Antibody Fv variants against an Arthrobacter ASCH domain-containing protein

The target is an ASCH domain-containing protein from unclassified Arthrobacter.

Target sequence: MTYYTGSQAAAGQGGVLISIRTRFVRAILDGSKTFELRRKVPRHAAGLDIIVYSSGGDKAIVARAKVSEVATGTPEAIWNQFEIHLGVTRKEFDDYFLGAEVAHALKLENVTASQRPVPLTELRTDHGLEPPQSWRYLQADSYARLLATVNEDHSSH

Starting Fv, numbered sequentially along each chain: VH: QVQLVESGGGVVQPGRSLRLSCAASGFTFSSYFMHWVRQAPGKGLEWVAVIFNGGIYKYYADSVKGRFTISRDNSKNTLYLQMNSLRAEDTAVYYCARNGGPGSVQSNYFAIWGQGTMVTVSS VL: DIQMTQSPSTLSASVGDRVTITCRASQSINNLLAWYQQKPGKAPKLLIYKASTLQSGVPLRFSGSGSGTEFTLTISSLQPDDFATYYCQQLKIPLTFGQGTKVEIK

Predicted complex (target, then binder):
Amino acid sequence: MTYYTGSQAAAGQGGVLISIRTRFVRAILDGSKTFELRRKVPRHAAGLDIIVYSSGGDKAIVARAKVSEVATGTPEAIWNQFEIHLGVTRKEFDDYFLGAEVAHALKLENVTASQRPVPLTELRTDHGLEPPQSWRYLQADSYARLLATVNEDHSSH
Amino acid sequence: QVQLVESGGGVVQPGRSLRLSCAASGFTFSSYFMHWVRQAPGKGLEWVAVIFNGGIYKYYADSVKGRFTISRDNSKNTLYLQMNSLRAEDTAVYYCARNGGPGSVQSNYFAIWGQGTMVTVSS
Amino acid sequence: DIQMTQSPSTLSASVGDRVTITCRASQSINNLLAWYQQKPGKAPKLLIYKASTLQSGVPLRFSGSGSGTEFTLTISSLQPDDFATYYCQQLKIPLTFGQGTKVEIK
Repeated sequence: MTYYTGSQAAAGQGGVLISIRTRFVRAILDGSKTFELRRKVPRHAAGLDIIVYSSGGDKAIVARAKVSEVATGTPEAIWNQFEIHLGVTRKEFDDYFLGAEVAHALKLENVTASQRPVPLTELRTDHGLEPPQSWRYLQADSYARLLATVNEDHSSH
Repeated sequence: QVQLVESGGGVVQPGRSLRLSCAASGFTFSSYFMHWVRQAPGKGLEWVAVIFNGGIYKYYADSVKGRFTISRDNSKNTLYLQMNSLRAEDTAVYYCARNGGPGSVQSNYFAIWGQGTMVTVSS
Repeated sequence: DIQMTQSPSTLSASVGDRVTITCRASQSINNLLAWYQQKPGKAPKLLIYKASTLQSGVPLRFSGSGSGTEFTLTISSLQPDDFATYYCQQLKIPLTFGQGTKVEIK
């Protein structure tokens, strides 16, 4: 059974730092993956701005986006409705949701590649942030500072 | 005035290499994805490659993967295409084109094109 | 790869005619489609992006519609400047173009 439960919640001036494995970040960047999958999501996730940390290979912030919708249902219902937009194989999907009764699909819009990657070391030293295992809230001032770095133009140096 | 100017085309024998350049002006080059698109004589358009604004992410059409390398030098506002192991079917006008929006992953359409440079691969 | 099939391949029309060109994607691409006009010896000119948004400076007689897998470019009243070849293009990497539609004078 599939049902839609997303809402247009204002996230204020803050945002979310989200960790996504490099393989799936690549699918977001090539356009084959327009929905991000989670077992758990931030409260009022629809309408949130996100900054994407590519975990594993890249070890850097590489993109930002907006979560425009959140669909919630059983894993099978989410697969049946969104499979061509998930950027994952059926096996990858099943492995991720093994034992789960609920799945969330976060629709990503306004996806923008960072001007340059922001490496893990810079995230730690200049922003005092650790990448989350899944996601973490950023307060408005931390989000604004990080976003300015994400949009930094190297040629203006 | 936004402008893209390709150079480096010519006549080469199969198996040889050629390097194309695209000089950009009138916009913040380092903010945009850049593409190569080619057109064989009398044929349709074929996308060749893209390089993202930071120069890290690169993608290629299957027909050129492993033979062509896209690159950019943001300090010189220049896009490159290194073409190795050229084949007769690579004969085409090669255009550079700018992505529709700065850093935008969903804006792979082209309002800005160069004039093209001709590559002929024949024995 | 997402395949783009344009029809017709060639179209003969008179000035003033309503012209319709269709483009079909092998899988859903939502609204991620652009239309181009090309004249011999020239680079393509963007007409429409995101299926239905008219590029700045393009005459209002051009319009685009569709989503998912079926898309249409319409010229409401063909003008002499409109005899050209038209291409659709889907925007997901790897990018692909339709094979083109040549619009010729009848």

All structures here are computed rather than measured, as is every verdict on whether a change strengthens binding, weakens it or leaves it alone.

Heavy S31R + light K92R is predicted to improve binding. In CDR-H1, heavy Ser31 only grazes target Gln115, whereas the longer, positively charged arginine forms a salt bridge with target Asp153. In CDR-L3, light Lys92 brushes target Asp30, Gly31 and His85, and its replacement settles against Gly31. Either change could be responsible, and both pass into the new incumbent.

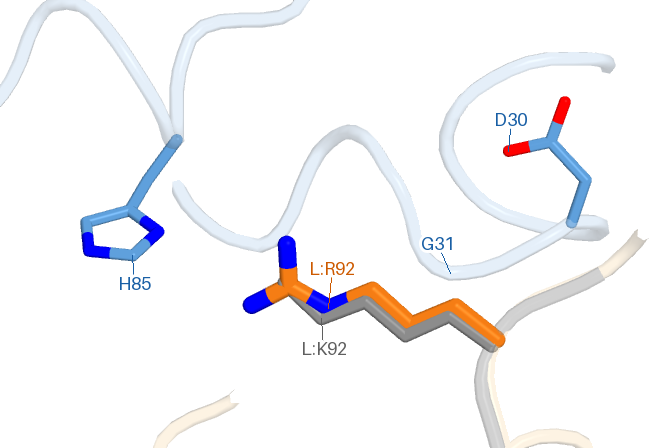
Light K92R near target Asp30, Gly31 and His85, with the old side chain gray, the new one orange and target residues blue. Only one of the repeated predictions is pictured each time, with dashes for its possible hydrogen bonds; the discussion ignores those that don't recur across predictions.

Heavy G103D + S104D is strongly disfavored by the calculation. In the incumbent's CDR-H3, Gly103 makes a backbone-to-backbone hydrogen bond with target Ala113, and Ser104 lightly touches target Val111. The variant cannot be placed reliably, so its contacts are unknown. Adjacent carboxylates may be costly to bury against this target loop. The incumbent stays.

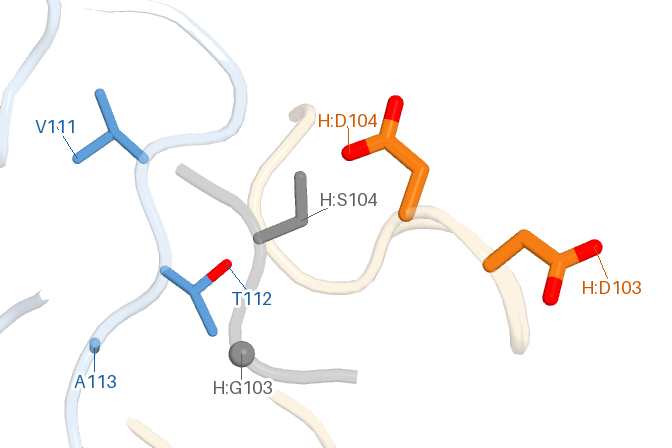
Heavy G103D + S104D, laid onto the incumbent's pose beside target Val111, Thr112 and Ala113.

Heavy R31L + F33W is far less likely to bind, by the model. Leucine cannot keep the salt bridge from heavy Arg31 to target Asp153, and tryptophan enlarges the CDR-H1 ring that rests on target Ala113. Lost charge and crowding are both plausible causes, but there is no dependable pose to distinguish them. Neither change is kept.

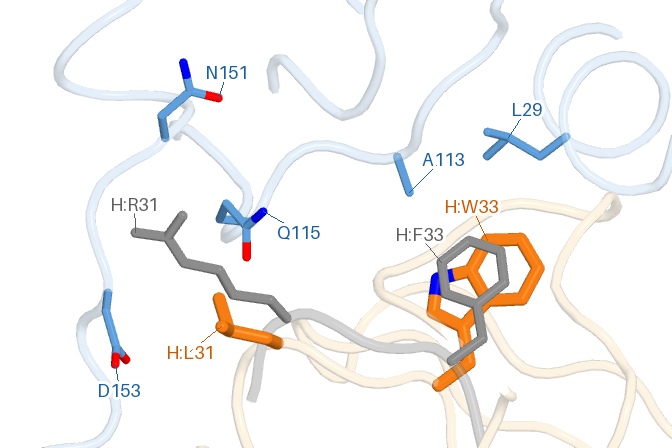
Heavy R31L + F33W with target Leu29, Ala113, Gln115, Asn151 and Asp153.

Heavy Y57M + V105F is predicted to impair binding severely. Heavy Tyr57, in CDR-H2, lies against target Arg26, Leu29 and Val62 and hydrogen-bonds to Asp58. Heavy Val105, in CDR-H3, fits against target Leu29 and Val111 and pairs with the Val111 backbone. Methionine lacks the ring and hydroxyl, and phenylalanine may be too bulky for the valine's place, though no trustworthy pose emerges to check either idea. The variant is dropped.

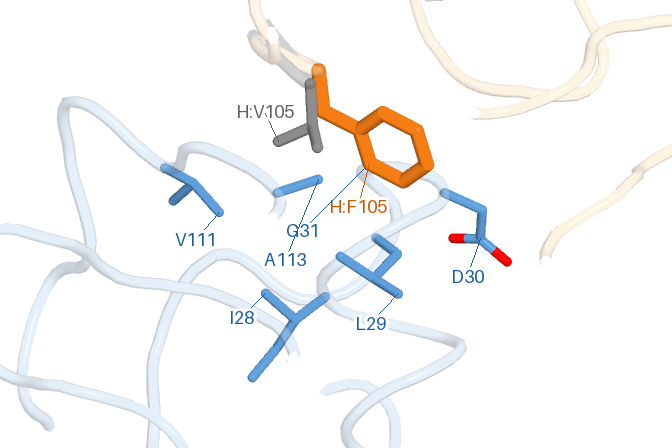
Heavy V105F, superimposed on the incumbent's pose near target Ile28 to Gly31, Val111 and Ala113.

Heavy Y59H is disfavored by the calculation. The CDR-H2 tyrosine leans on Asp30 in a target helix, while histidine holds no lasting contact. Light Arg92 picks up packing against target Ser32, evidently too little to compensate. The smaller ring probably falls short of the helix, and heavy Tyr59 is retained.

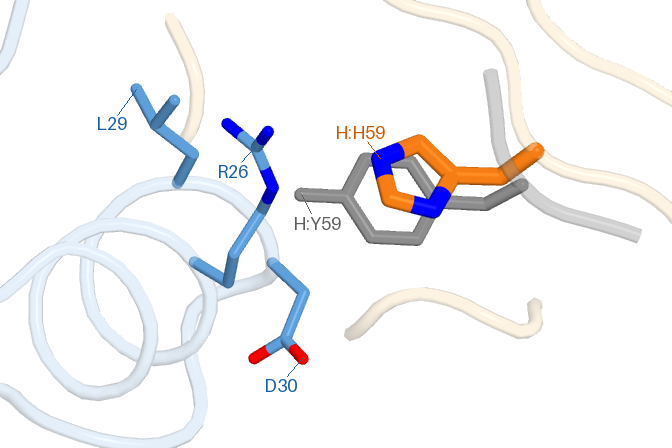
Heavy Y59H beside target Arg26, Leu29 and Asp30.

Light N30S leaves predicted binding about the same. The CDR-L1 asparagine only skims target His85, and serine has no persistent partner. So marginal a contact seems to contribute little, and the incumbent keeps its asparagine.

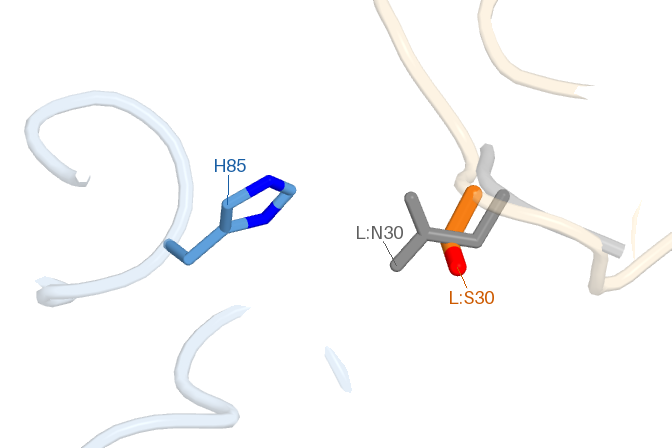
Light N30S beside target His85.

With heavy G54A + Y57N, the Fv is much less likely to bind, by the model. Heavy position 54 grazes target Gln115 as either glycine or alanine. Heavy Asn57, however, gives up the tyrosine's packing and its hydrogen bond to target Asp58, keeping only a faint touch on Leu29, and the pose shifts. Loss of the aromatic side chain is the likelier cause, although the variant does not isolate it. Both changes are discarded.

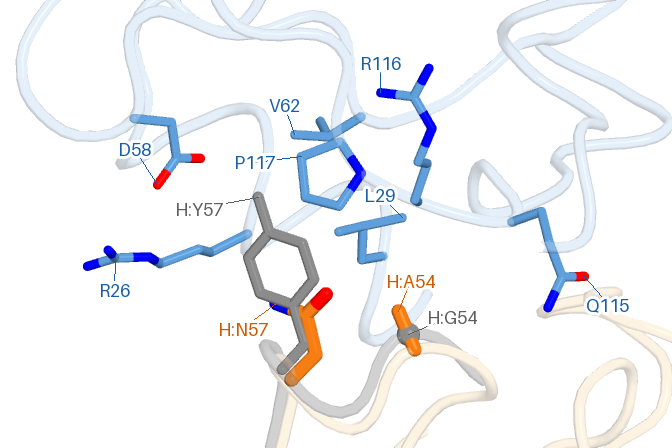
Heavy G54A + Y57N among target Arg26, Leu29, Asp58, Val62 and Gln115 to Pro117.

Heavy G103R is favored by the calculation. Arginine preserves the glycine's backbone pairing with target Ala113, lies along Thr112, Ala113 and Gln115, and adds hydrogen bonds to the Ala113 backbone and to Asn151 in a nearby helix. Its long aliphatic stem and hydrogen-donating tip appear well suited to covering the loop and reaching polar groups. Elsewhere, heavy Asn53 and Tyr59 gain hydrogen bonds to the backbones of target Gln115 and Arg26, respectively, while heavy Phe52 comes off Ala113. This variant becomes the incumbent.

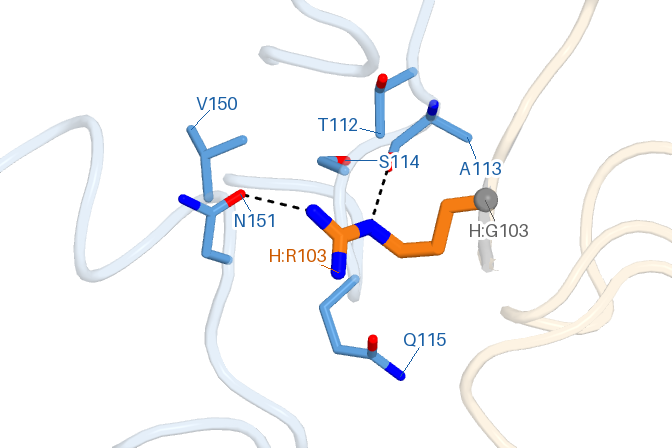
Heavy G103R with target Thr112 to Gln115, Val150 and Asn151.

Heavy R103Q + light S28F is predicted to impair binding greatly. Glutamine retains the hydrogen bonds to target Ala113 and the contact with Thr112, but loses the packing on Ala113 and Gln115 and the bond to Asn151. In CDR-L1, Ser28 just reaches target His85, and phenylalanine finds no stable partner. The shorter reach at heavy 103 may matter, but a cost from the light-chain change cannot be excluded. The incumbent stands.

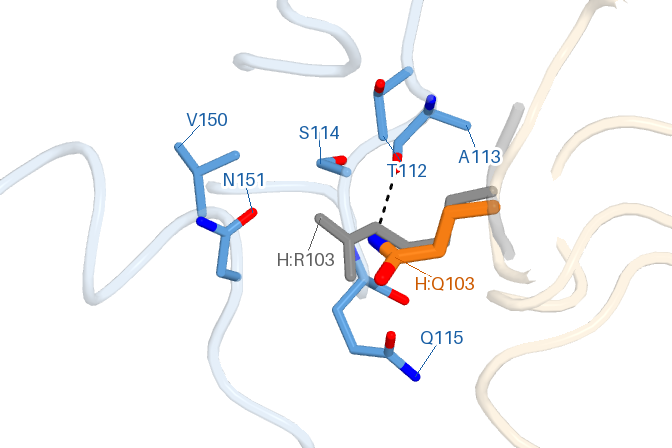
Heavy R103Q with target Thr112 to Gln115, Val150 and Asn151.

Heavy G54N + I56Y is more likely to bind, by the model. Where glycine hardly meets the target, heavy Asn54 hydrogen-bonds to the backbone of target Ser114 and rests against Arg116 and Pro117. Heavy Tyr56 keeps the isoleucine's contact with target Pro117 and extends to Asp58, adding both packing and a hydrogen bond. Heavy Phe52 also regains target Ala113. A ring against proline and a hydroxyl near a carboxylate are good chemical matches, though the credit cannot be divided between these CDR-H2 changes. Both are carried forward.

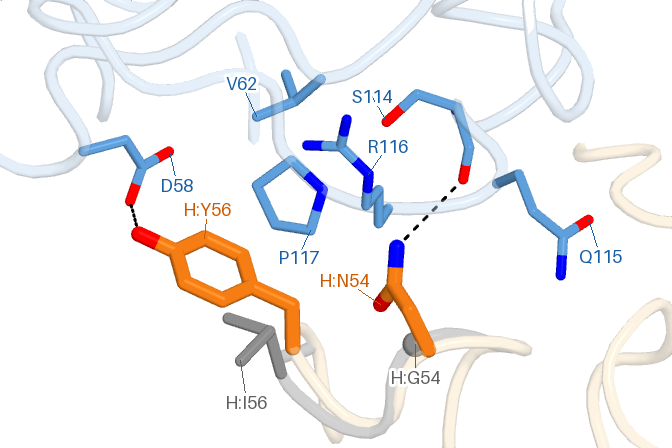
Heavy G54N + I56Y with target Asp58, Val62 and Ser114 to Pro117.

Heavy Y56D + Y57F is disfavored relative to this new incumbent. Heavy Asp56 still meets target Pro117, and heavy Phe57 still covers target Arg26, Leu29 and Val62, but neither engages Asp58. Heavy Asn54 also loses its hold on the target loop. Removing the hydroxyls and bringing a negative charge near target Asp58 probably spoils this patch, so the tyrosines stay.

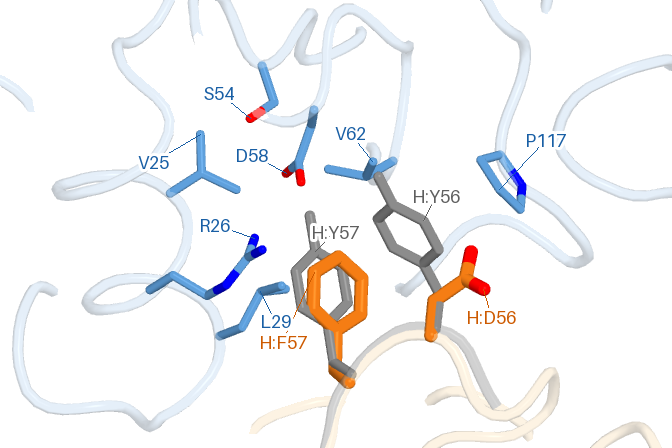
Heavy Y56D + Y57F near target Arg26, Leu29, Asp58, Val62 and Pro117.

Heavy N53H + light R92K is essentially neutral in the calculation. Histidine keeps the CDR-H2 asparagine's hydrogen bonds to the backbone of target Ser114 and Gln115 and adds packing on Ala113 and Gln115. Light Lys92 sits on target Gly31 as arginine does. Heavy Arg103 gains a hydrogen bond to target Gln115, but heavy Asn54 loses target Ser114, Arg116 and Pro117. Gains and losses seem to cancel, and the incumbent is unchanged.

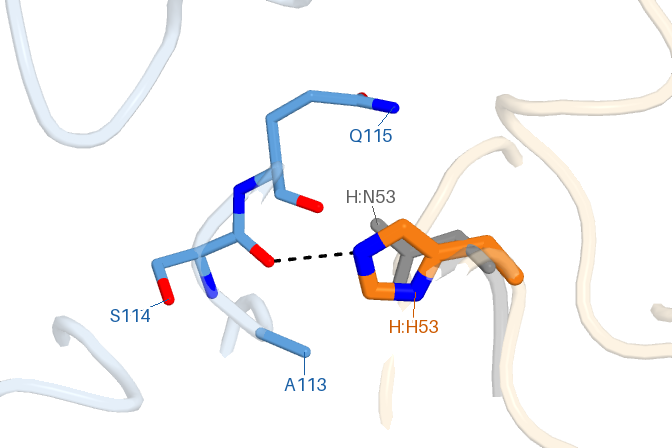
Heavy N53H beside target Ala113, Ser114 and Gln115.

Heavy P102A makes no appreciable difference to predicted binding. The CDR-H3 proline has only a glancing contact with target Thr112, and alanine has none that persists. Heavy Arg103 again gains a hydrogen bond to target Gln115. The proline ring appears dispensable, but the change is not adopted.

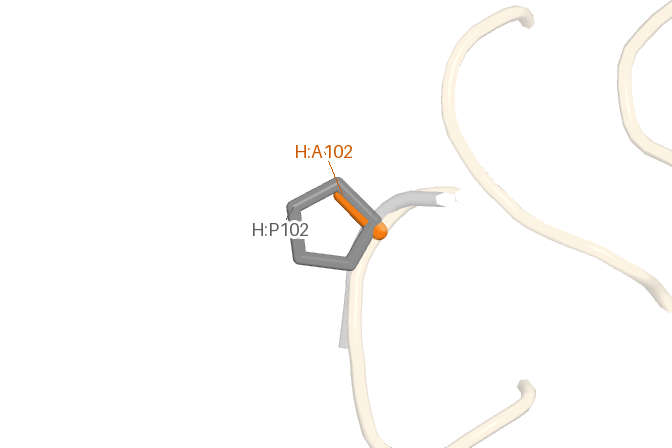
Heavy P102A, with no target residue close enough to be drawn.

Heavy N53S is predicted to impair binding. The asparagine's hydrogen bonds to the backbone of target Ser114 and Gln115 disappear, and serine makes nothing steady in their place. A new bond from heavy Arg103 to target Gln115 does not rescue the variant. Since histidine preserves those backbone bonds, serine is probably just too short. Heavy Asn53 remains.

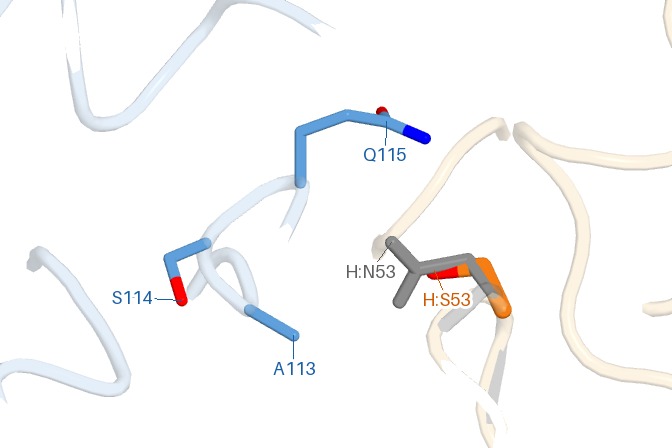
Heavy N53S beside target Ala113, Ser114 and Gln115.

Heavy V105M + Q106W is less likely to bind, by the model. Methionine keeps the valine's contacts and adds target Ala113. Heavy Gln106 merely brushes target Leu108 and Asn110, whereas tryptophan lies against Gly31, Thr34, Leu108 and Val111 and hydrogen-bonds to the Ile28 backbone. Heavy Tyr56 gains a bond to the backbone of target Asp58, and heavy Phe52 loses target Ala113. These mostly richer contacts do not explain the outcome. The variant is set aside.

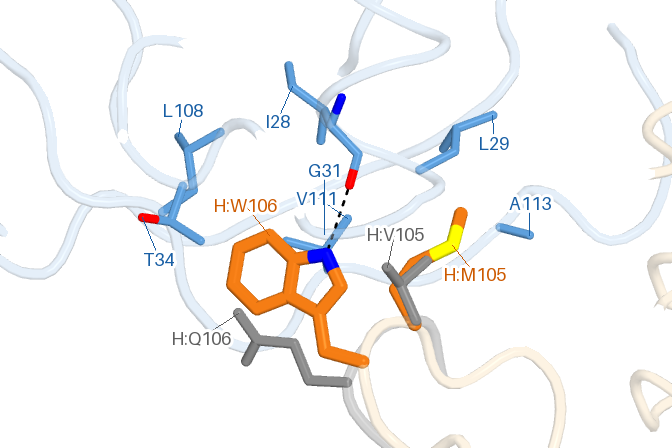
Heavy V105M + Q106W among target Ile28, Leu29, Gly31, Thr34, Leu108, Val111 and Ala113.

Heavy Y59N + R103L is disfavored by the calculation. Asparagine loses the tyrosine's packing on target Asp30 and its hydrogen bond to the Arg26 backbone. Leucine retains only the backbone pairing with target Ala113. Heavy Tyr57 also lets go of target Asp58 and Val62, while heavy Tyr56 and Val105 pick up target Val62 and Thr112, respectively. Both replacements shorten a side chain that reaches a polar partner, which may account for the decline. Neither is kept.

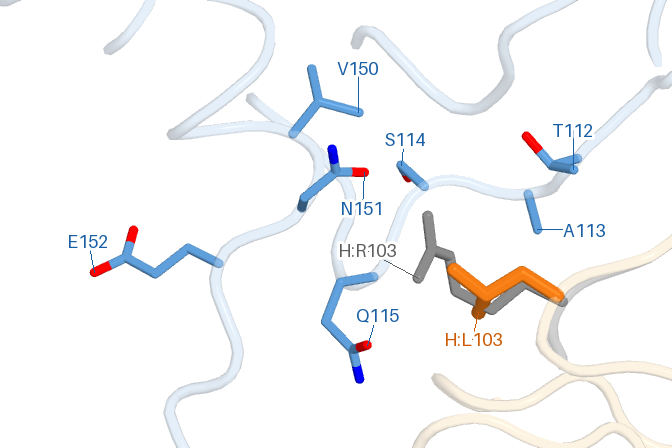
Heavy R103L with target Thr112 to Gln115 and Val150 to Glu152.

The best design overall is the incumbent carrying heavy S31R + G54N + I56Y + G103R and light K92R. It is predicted to bind far better than the starting Fv, and its interface is modelled with confidence.

Final sequence: VH: QVQLVESGGGVVQPGRSLRLSCAASGFTFSRYFMHWVRQAPGKGLEWVAVIFNNGYYKYYADSVKGRFTISRDNSKNTLYLQMNSLRAEDTAVYYCARNGGPRSVQSNYFAIWGQGTMVTVSS VL: DIQMTQSPSTLSASVGDRVTITCRASQSINNLLAWYQQKPGKAPKLLIYKASTLQSGVPLRFSGSGSGTEFTLTISSLQPDDFATYYCQQLRIPLTFGQGTKVEIK

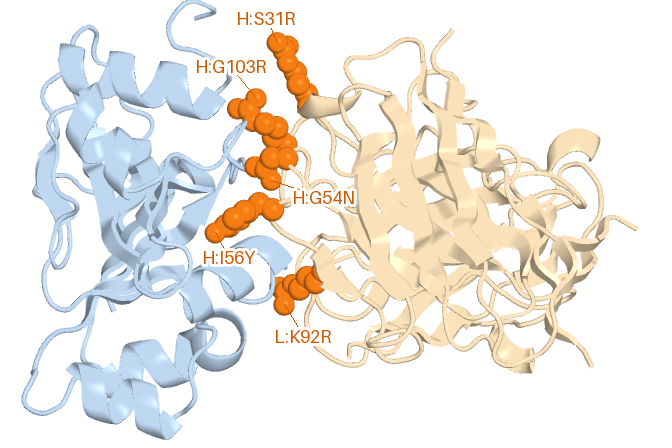
The whole final complex, with the target pale blue, the binder pale orange and side chains that differ from the start as orange spheres.

The predictions favor a binder that grips the target loop from Val111 to Pro117, often through its backbone. Heavy 103 does best with arginine, which covers the loop and reaches target Asn151, and this is the only gain traced to a single change. Heavy 53 needs a polar side chain long enough to meet the backbone, such as asparagine or apparently histidine, and heavy Asn54 extends that grip. Heavy Phe33, Phe52 and Val105 provide hydrophobic packing around target Leu29, Val111 and Ala113.

Beside the loop, the model prefers tyrosines: heavy 56 and 57 pack and hydrogen-bond at target Asp58, and heavy 59 reaches the helix at target Arg26 and Asp30. Light Ile93 holds target Asp30, while arginine or lysine at light 92 covers Gly31. Heavy Arg31 is less certain, since its salt bridge is not among the final contacts, and light 30 and heavy 102 tolerate the smaller residues tried.

The calculations argue against shortening heavy 53 or 59. On the weaker evidence of paired changes, they also discourage removing the ring at heavy 57, replacing heavy Arg103, placing acids at heavy 56, 103 or 104, and adding bulk at heavy 33, 105 or 106, even where that bulk makes new contacts.